# Design review: an antibody Fv against a bacterial GIY-YIG nuclease family protein

The target is a GIY-YIG nuclease family protein from Bacteria, and the binder is an antibody Fv with a heavy chain (HC) and a light chain (LC).

Target sequence: MTEDKFFVYILRSLRQSDKVYVGFTTNIQRRLDEHNAGTQTYFHRYAPWKLITYVVFHDRTTALAFEQYLKSPSGKAFAVKHLLPPVQN

Starting binder sequence: VH: EVQLVESGGGLVQPGGSLKLSCAASGFPLGLFFTHWVRQASGKGLEWVGRIDSKFDGGATAYAASMRGRLTISRDDSKNTAFLQMNSLKSDDTAMYYCVIIFSENQRQWGQGTLVTVSS VL: DIVMTQSPLSLSVTPGEPASISCRSSQSDDETFINPYFEWYLQKPGQSPQPLIYLVAKLASGVPDRFSGSGSGTDFTLKIIRVEAEDAGTYYCMQKNDWRLTFGQGTRLEIK

The predicted pose of the binder on its target:
């Protein structure tokens, strides 16, 4: 069993609950902490972020391809339908 | 290692055609979107089109300025993408790059191949 | 189509002085999936474009921390705290939106 893990994750903004971000990382907790710490000014305006969903891969290329898919029009539709809880208004 | 190598550039007369190649190594090209970007001498960078990943059905999209003159395709057995250019004009003279965007902070550019359209 | 407009188009800077380049996108982002995919590239003479900044503000690997990026909405800025001779070249902003890439016209940075 490989020790390497590659995460494709989805965050939801608690400040603007209709906003989400799809990302890739090898360390999910560190990445979430980075987004919430505000060191990246663009992401700070939506902080705090909550981790909604992630998928773990043991192959880096497969994980990168899945991240790319989720950012495509068809992948966004899939994510809204299957991976994201409804936005409350 | 991940590499992209463009080829197929050269001198061609106005009205002619040329097919460029973007050969990938170190990863399966068809899992990602492949972009073509060009740059005329002394000018800026211009996106000309893309081909979608296999997961997205391999659809193509082109810059409005290129409509009708370009065809982008991919051959997965050769791990190679192609840019077919037709009805070439002198202002198509440029360095042509293929570009892969793997993730939010990982990009791969080729070295480029030069196309010269001149009589 | 999206237009990315850079300002200034040319900049001449004394070594050690700061430089600032701005970029404005014609498209406002108002989507559920945020689009932080604004980037900066440096192209030195005779070379391919090389990445400087991703995600508005994240430095690419090997880029010195005298470079910084910022921005929100449609307005983005690249800053160099103290310009060095090796910083000469042409700087391009780029936006990825709906898997289309749009480049600014470029800003030529010259060192006096």

All structures here are predicted, and the binding outcomes come from interface scores computed on them, not from measurements. Residues are numbered sequentially along each chain shown.

## 1. LC P36→G

The first mutant carried LC P36→G, in CDR-L1. It was predicted to weaken binding. In the starting design, LC P36 packed against target Y21, Y42 and F43; G36 made no lasting contact with the target. Glycine has no side chain to fill a nonpolar, aromatic patch, which probably explains the loss. P36 stayed in the running best.

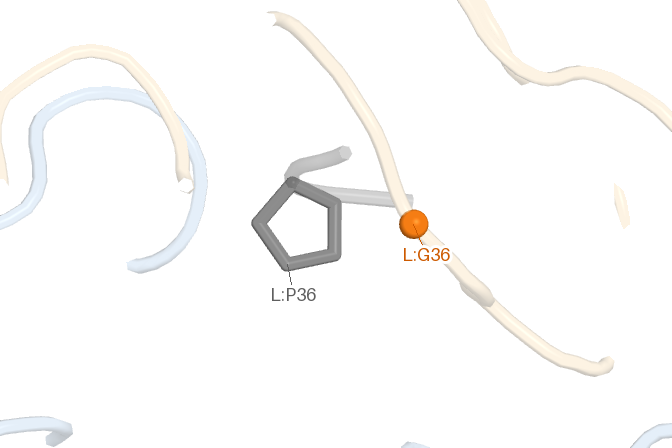
LC P36→G, with the old side chain in gray and the new residue in orange, the old binder laid onto the new pose; no target residue is close enough to be drawn. Dashes in these pictures mark polar contacts in a single prediction; a bond that most other predictions lack is treated as absent in the text.

## 2. LC Y37→A + LC W99→F

Two light-chain swaps came together: Y37→A in CDR-L1 and W99→F in CDR-L3. The pair was predicted to strengthen binding, and both swaps were carried forward. LC Y37 had packed on target Y21 and K71 and hydrogen-bonded to K71; A37 did neither. LC F99 kept W99's packing on target Q68, K71 and S72 but gave up its hydrogen bond to the K71 backbone. The hydrogen bonds to K71 were apparently dispensable, though the pair doesn't show which swap helped.

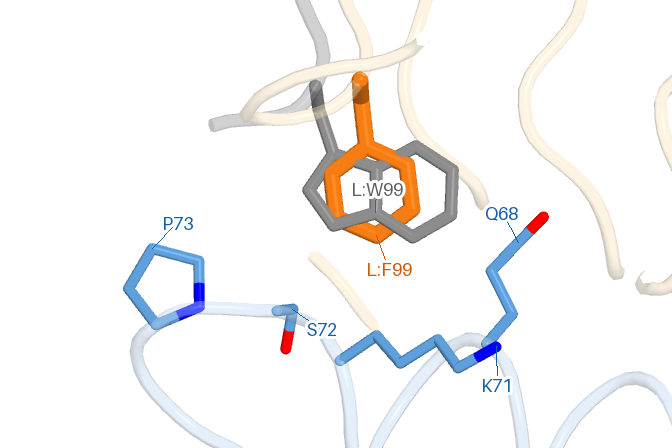
LC W99→F beside target Q68, K71, S72 and P73.

## 3. LC F33→L + LC I34→P

The next mutant changed two neighbours in CDR-L1, F33→L and I34→P. By the score it was far inferior to the running best. LC L33 kept its packing on target V20 and K76 but lost V22, A79 and V80. LC P34 lost target Y21, F43, Y46 and W49, along with the backbone-to-backbone hydrogen bond to V20. Proline has no backbone NH to offer, a likely handicap where the backbone was bonded, but the two swaps can't be separated. Neither was kept.

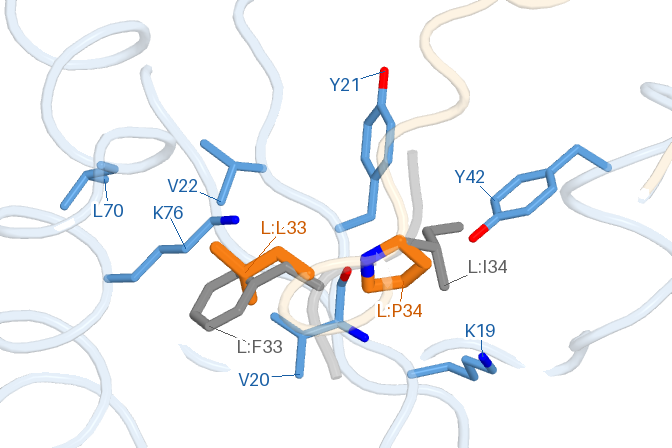
LC F33→L and I34→P with target K19, V20, Y21, V22, Y42, L70 and K76.

## 4. LC I34→L + LC P36→N

Here LC I34→L was paired with LC P36→N, both in CDR-L1. The modelled interaction became much weaker. LC L34 held the V20 backbone hydrogen bond and its packing on target K19, Y46 and W49, but lost Y21 and F43. LC N36 gave up target Y21, Y42 and F43 for a marginal touch on K76. A polar side chain is probably a poor match for that aromatic patch; how much I34→L added is unknown. The running best was unchanged.

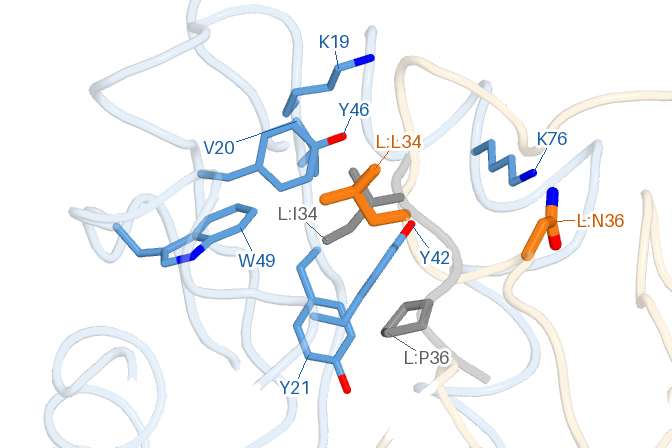
LC I34→L and P36→N with target K19, V20, Y21, Y42, Y46, W49 and K76.

## 5. LC V56→S + LC F99→I

This mutant combined LC V56→S in CDR-L2 with LC F99→I in CDR-L3. It was predicted to bind more weakly. LC V56 had packed on target Y42, which S56 only grazed. LC F99 had packed on target Q68, K71 and S72, while I99 held no steady contact. A new salt bridge from LC D29 to target R45 didn't make up the difference. Losing the flat aromatic ring at 99 may have mattered, but the blame can't be divided. V56 and F99 remained.

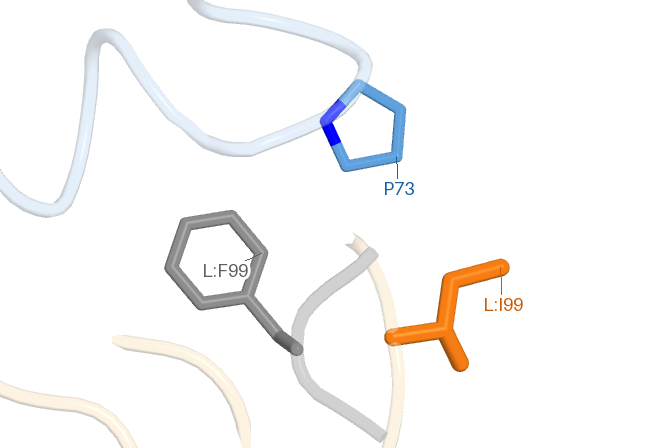
LC F99→I with target P73, the old binder laid onto the new pose.

## 6. HC F102→Y + LC F33→W

One swap fell on each chain: HC F102→Y in CDR-H3 and LC F33→W in CDR-L1. Together they were predicted to be strongly harmful. Locally, little looked amiss: HC Y102 packed on target L64, and LC W33 kept V20, V22, K76 and A79, exchanging V80 for L84. Elsewhere, the HC F33 backbone hydrogen bond to target Q68 disappeared, as did LC I34's packing on F43. The larger tryptophan may have disturbed its surroundings, but the contacts don't settle the cause. Both swaps were dropped.

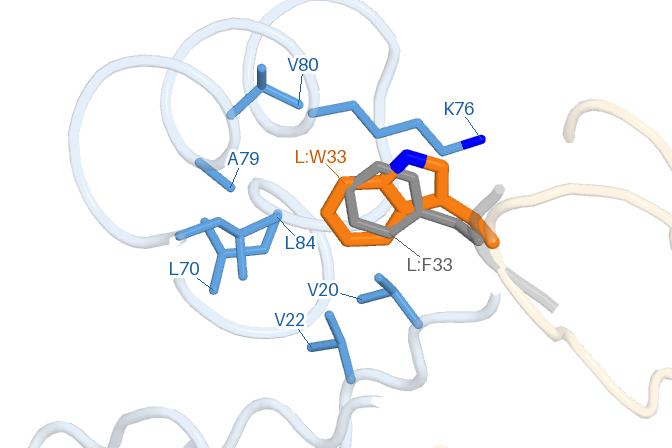
LC F33→W with target V20, V22, L70, K76, A79, V80 and L84.

## 7. HC F102→Y + LC P36→L

HC F102→Y was then tried with LC P36→L. Binding was predicted to be far weaker than for the running best. HC F102 had only brushed target L64 and E67, whereas LC P36 packed on Y21, Y42 and F43. The mutant's placement was too uncertain to read new contacts from, so they offer no explanation. Neither swap went forward.

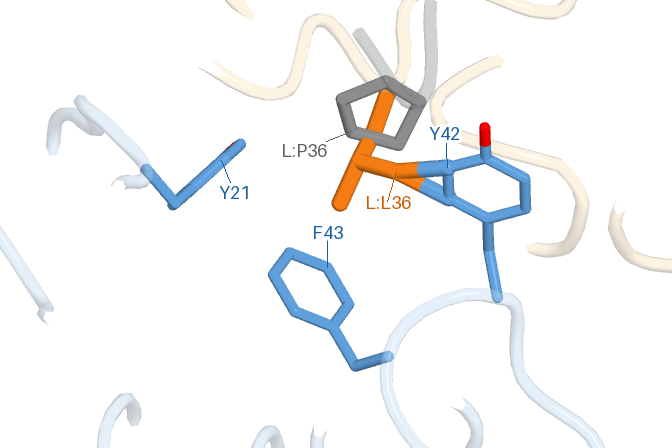
LC P36→L with target Y21, Y42 and F43.

## 8. LC F33→L + LC D98→Y

LC F33→L returned, now with D98→Y in CDR-L3. The mutant was far inferior by the score. LC F33 had packed on target V20, V22, K76, A79 and V80, while D98 had no steady target contact. Again the model gave no dependable placement, leaving the cause open. F33 and D98 were retained.

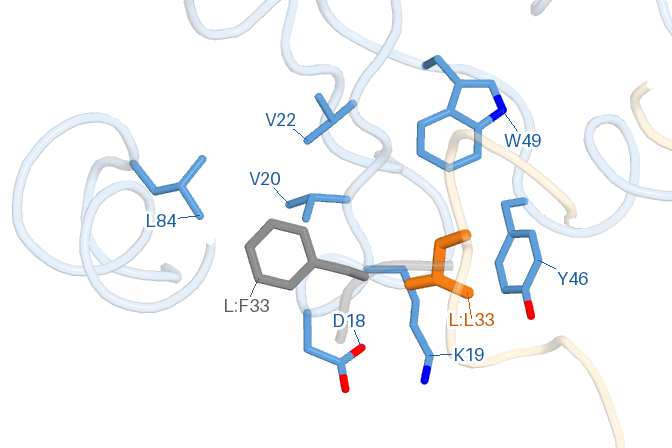
LC F33→L laid onto the earlier design's pose, with target D18, K19, V20, V22, Y46, W49 and L84.

## 9. HC F33→S + HC E104→W

Two heavy-chain loops changed at once: F33→S in CDR-H1 and E104→W in CDR-H3. The modelled interaction was greatly weakened. HC F33 had packed on target Q68 and hydrogen-bonded to it through its backbone; HC E104 had hydrogen-bonded to Y21. Tryptophan removes the negative charge at 104, a possible cost near target R31, but the mutant's pose was unreliable and the swaps were not separated. The running best stood.

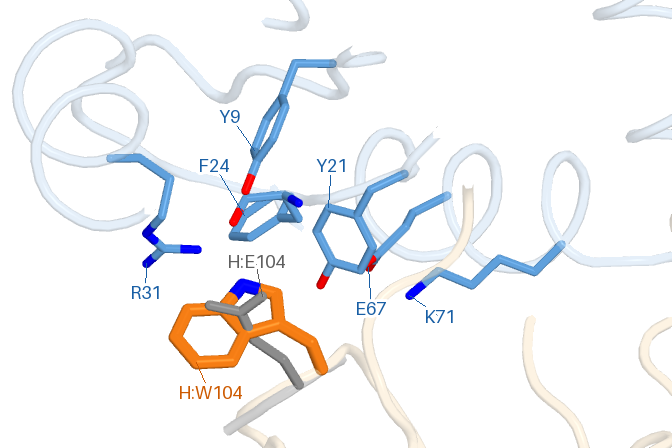
HC E104→W laid onto the earlier design's pose, with target Y9, Y21, F24, R31, E67 and K71.

## 10. LC N35→E

A single swap, N35→E, tested CDR-L1. It was predicted to be harmful. LC N35 had made a backbone hydrogen bond to target Y42; E35 lost it and came only marginally near K71. LC D29 also lost its packing and hydrogen bond to Y42. The opposite charge of target K71 evidently did not compensate in the model. N35 was kept.

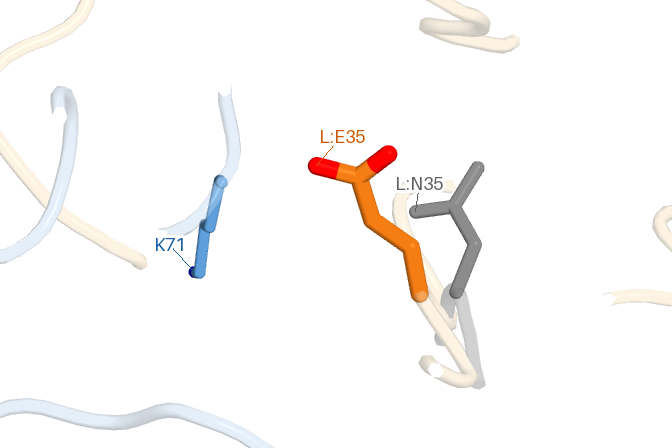
LC N35→E with target K71.

## 11. HC S53→L

This mutant carried HC S53→L in CDR-H2. Binding was predicted to weaken. HC S53 had barely reached target Q68, and L53 made no steady contact at all. Around it, HC F33 and LC F99 both lost their packing on Q68, despite a new backbone hydrogen bond from HC I101 to that residue. A bulkier, greasy side chain probably gains little beside polar Q68. S53 stayed.

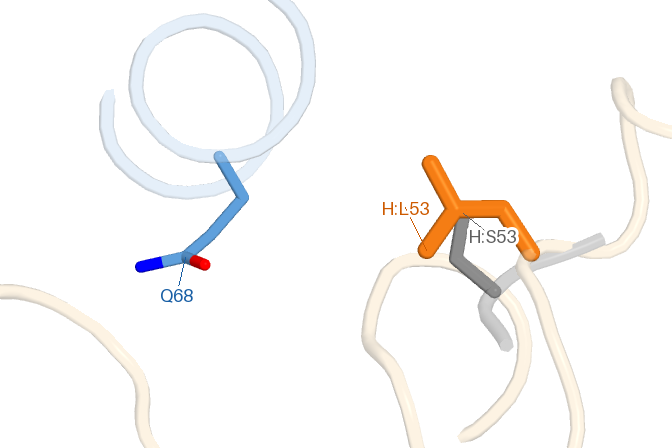
HC S53→L with target Q68.

## 12. HC F33→R + HC F102→D

HC F33→R in CDR-H1 was joined by F102→D in CDR-H3. The pair was predicted to be severely harmful. Before the change, HC F33 packed on target Q68 and bonded to it through its backbone, while F102 lightly touched L64 and E67. Both swaps put charge in place of an aromatic ring, a plausible problem, but no trustworthy pose emerged to test that reading. Neither was adopted.

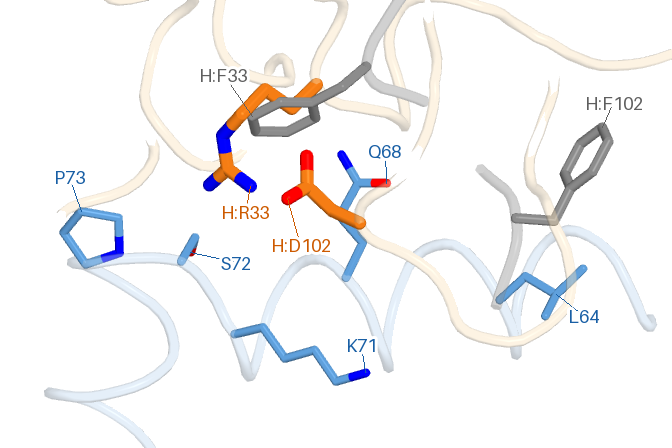
HC F33→R and F102→D with target L64, Q68, K71, S72 and P73.

## 13. HC D56→E

In CDR-H2, HC D56→E lengthened an acidic side chain. It was predicted to be harmless, leaving binding about level. HC D56 had hydrogen-bonded to target S72; E56 bonded to both S72 and S74 and packed on S72. Against that, the HC F33 backbone hydrogen bond to Q68 and LC D29's packing on Y42 were lost. Keeping the acid probably preserved the main role of the position. With no gain, D56 was retained.

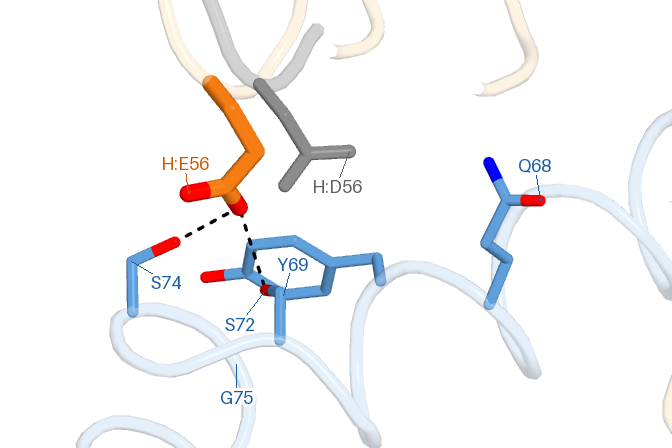
HC D56→E with target Q68, Y69, S72, S74 and G75.

## 14. HC F102→A + LC D30→E

HC F102→A in CDR-H3 was combined with LC D30→E in CDR-L1. By the score, the mutant was far inferior. HC A102 still only skimmed the target, at L64 and Q68. LC E30 exchanged a backbone hydrogen bond to target K19 for a salt bridge with R45, while LC D29 and N35 lost their hydrogen bonds to Y42. The new charge pair apparently couldn't offset those losses, though neither swap can be singled out. Both were left behind.

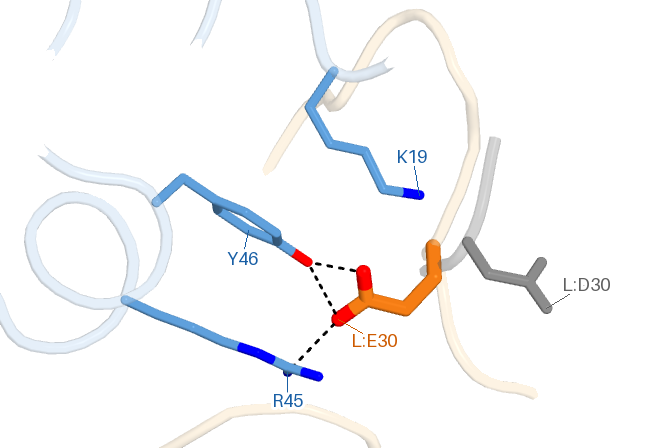
LC D30→E with target K19, R45 and Y46.

## 15. HC E104→D

HC E104→D shortened the acid in CDR-H3. Predicted binding was essentially unchanged. HC D104 kept the hydrogen bond to target Y21 and added a salt bridge with K71, though it sat near the like-charged E67. The preserved negative charge likely explains why the swap was tolerated. E104 remained in the running best.

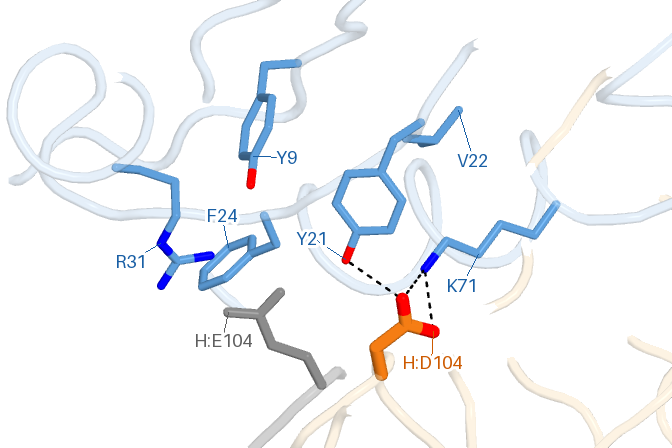
HC E104→D with target Y9, Y21, V22, F24, R31 and K71.

## 16. LC T32→M

Next came LC T32→M in CDR-L1. The mutant was predicted to bind more tightly and became the running best. The backbone-to-backbone hydrogen bond to target V20 survived, and M32 added packing on V20 and V80. Methionine's longer nonpolar side chain probably suits these valines better than threonine, even though LC D29 lost its packing on Y42.

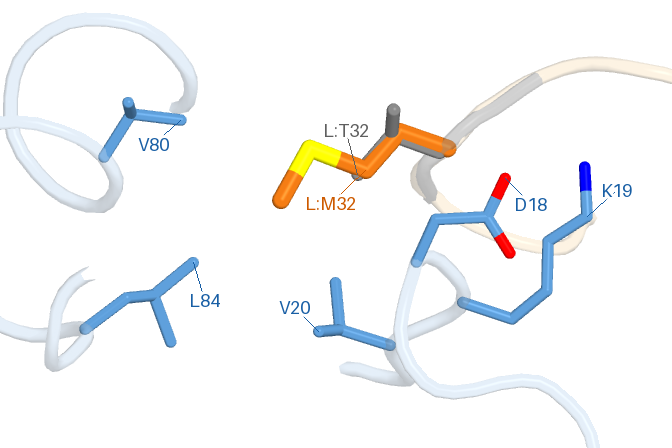
LC T32→M with target D18, K19, V20, V80 and L84.

## 17. HC Q106→E + LC E31→G

HC Q106→E in CDR-H3 was paired with LC E31→G in CDR-L1. The modelled interaction got stronger, and both swaps were carried forward. HC Q106's hydrogen bond to target R60 became a salt bridge from E106. LC G31 kept the backbone hydrogen bond to K19 that E31 had made. The opposite charges at HC 106 and target R60 offer a likely reason, but the contribution of E31→G was not isolated.

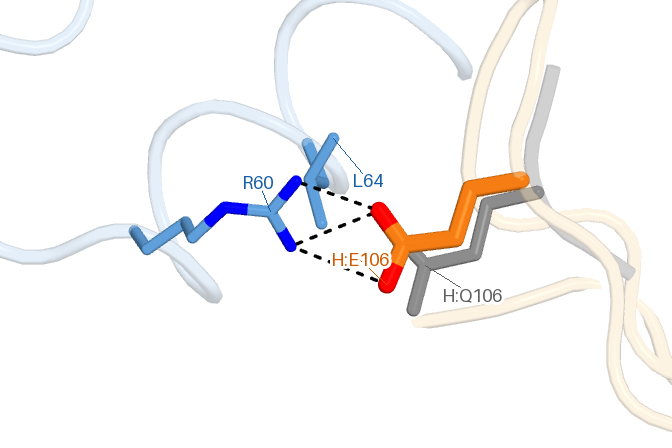
HC Q106→E with target R60 and L64.

## 18. HC E104→K

The last mutant reversed a charge in CDR-H3 with HC E104→K. It was predicted to weaken binding greatly. HC K104 lost the hydrogen bond to target Y21 and sat near the like-charged R31. It did gain a salt bridge with E67 and a hydrogen bond to the F24 backbone, but repulsion from R31 may have outweighed them. E104 was kept.

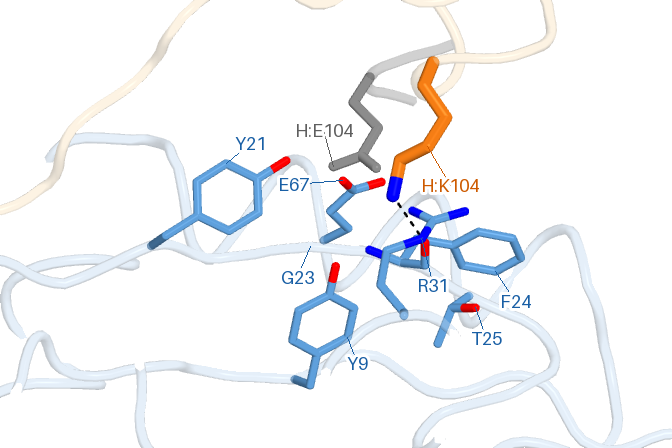
HC E104→K with target Y9, Y21, G23, F24, T25, R31 and E67.

## The final design

The overall best was the mutant from trial 17, predicted to bind far better than the starting design. It combined HC Q106→E with LC E31→G, T32→M, Y37→A and W99→F.

Final binder sequence: VH: EVQLVESGGGLVQPGGSLKLSCAASGFPLGLFFTHWVRQASGKGLEWVGRIDSKFDGGATAYAASMRGRLTISRDDSKNTAFLQMNSLKSDDTAMYYCVIIFSENERQWGQGTLVTVSS VL: DIVMTQSPLSLSVTPGEPASISCRSSQSDDGMFINPAFEWYLQKPGQSPQPLIYLVAKLASGVPDRFSGSGSGTDFTLKIIRVEAEDAGTYYCMQKNDFRLTFGQGTRLEIK

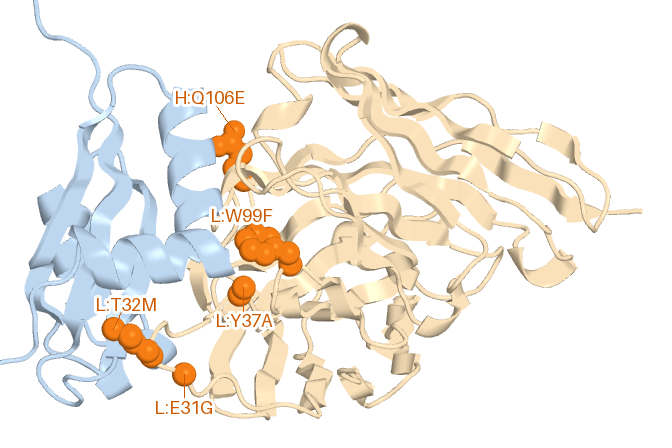
The whole final complex, with the target in pale blue, the binder in pale orange and the side chains that differ from the start as orange spheres.

## What this target wants from a binder

The predictions favor a nonpolar CDR-L1 set against the target's valines and aromatic residues. LC M32 suits V20 and V80, and LC P36 suits Y21, Y42 and F43: glycine at 36 was harmful alone, while asparagine and leucine failed only in combinations. LC F33 and I34 are best left alone, with the caution that their swaps were never tested singly. LC N35 should stay, since glutamate there cost predicted binding.

In CDR-L3, phenylalanine at LC 99 keeps useful packing on Q68, K71 and S72; isoleucine lost it, in a mutant that also changed LC V56.

On the heavy chain, acids matter. Position 104 accepted glutamate or aspartate but not lysine, and position 56 accepted either acid beside S72 and S74. Glutamate at 106 pairs with R60, although its benefit arrived alongside LC E31→G. HC S53 should not become leucine. Retaining HC F33 and F102 is the cautious choice: every mutant that changed them fared far worse, but always with another swap present.

What to avoid, then, is a positive charge at HC 104, lost packing at LC 36, and any assumption that a new salt bridge will repay contacts lost elsewhere.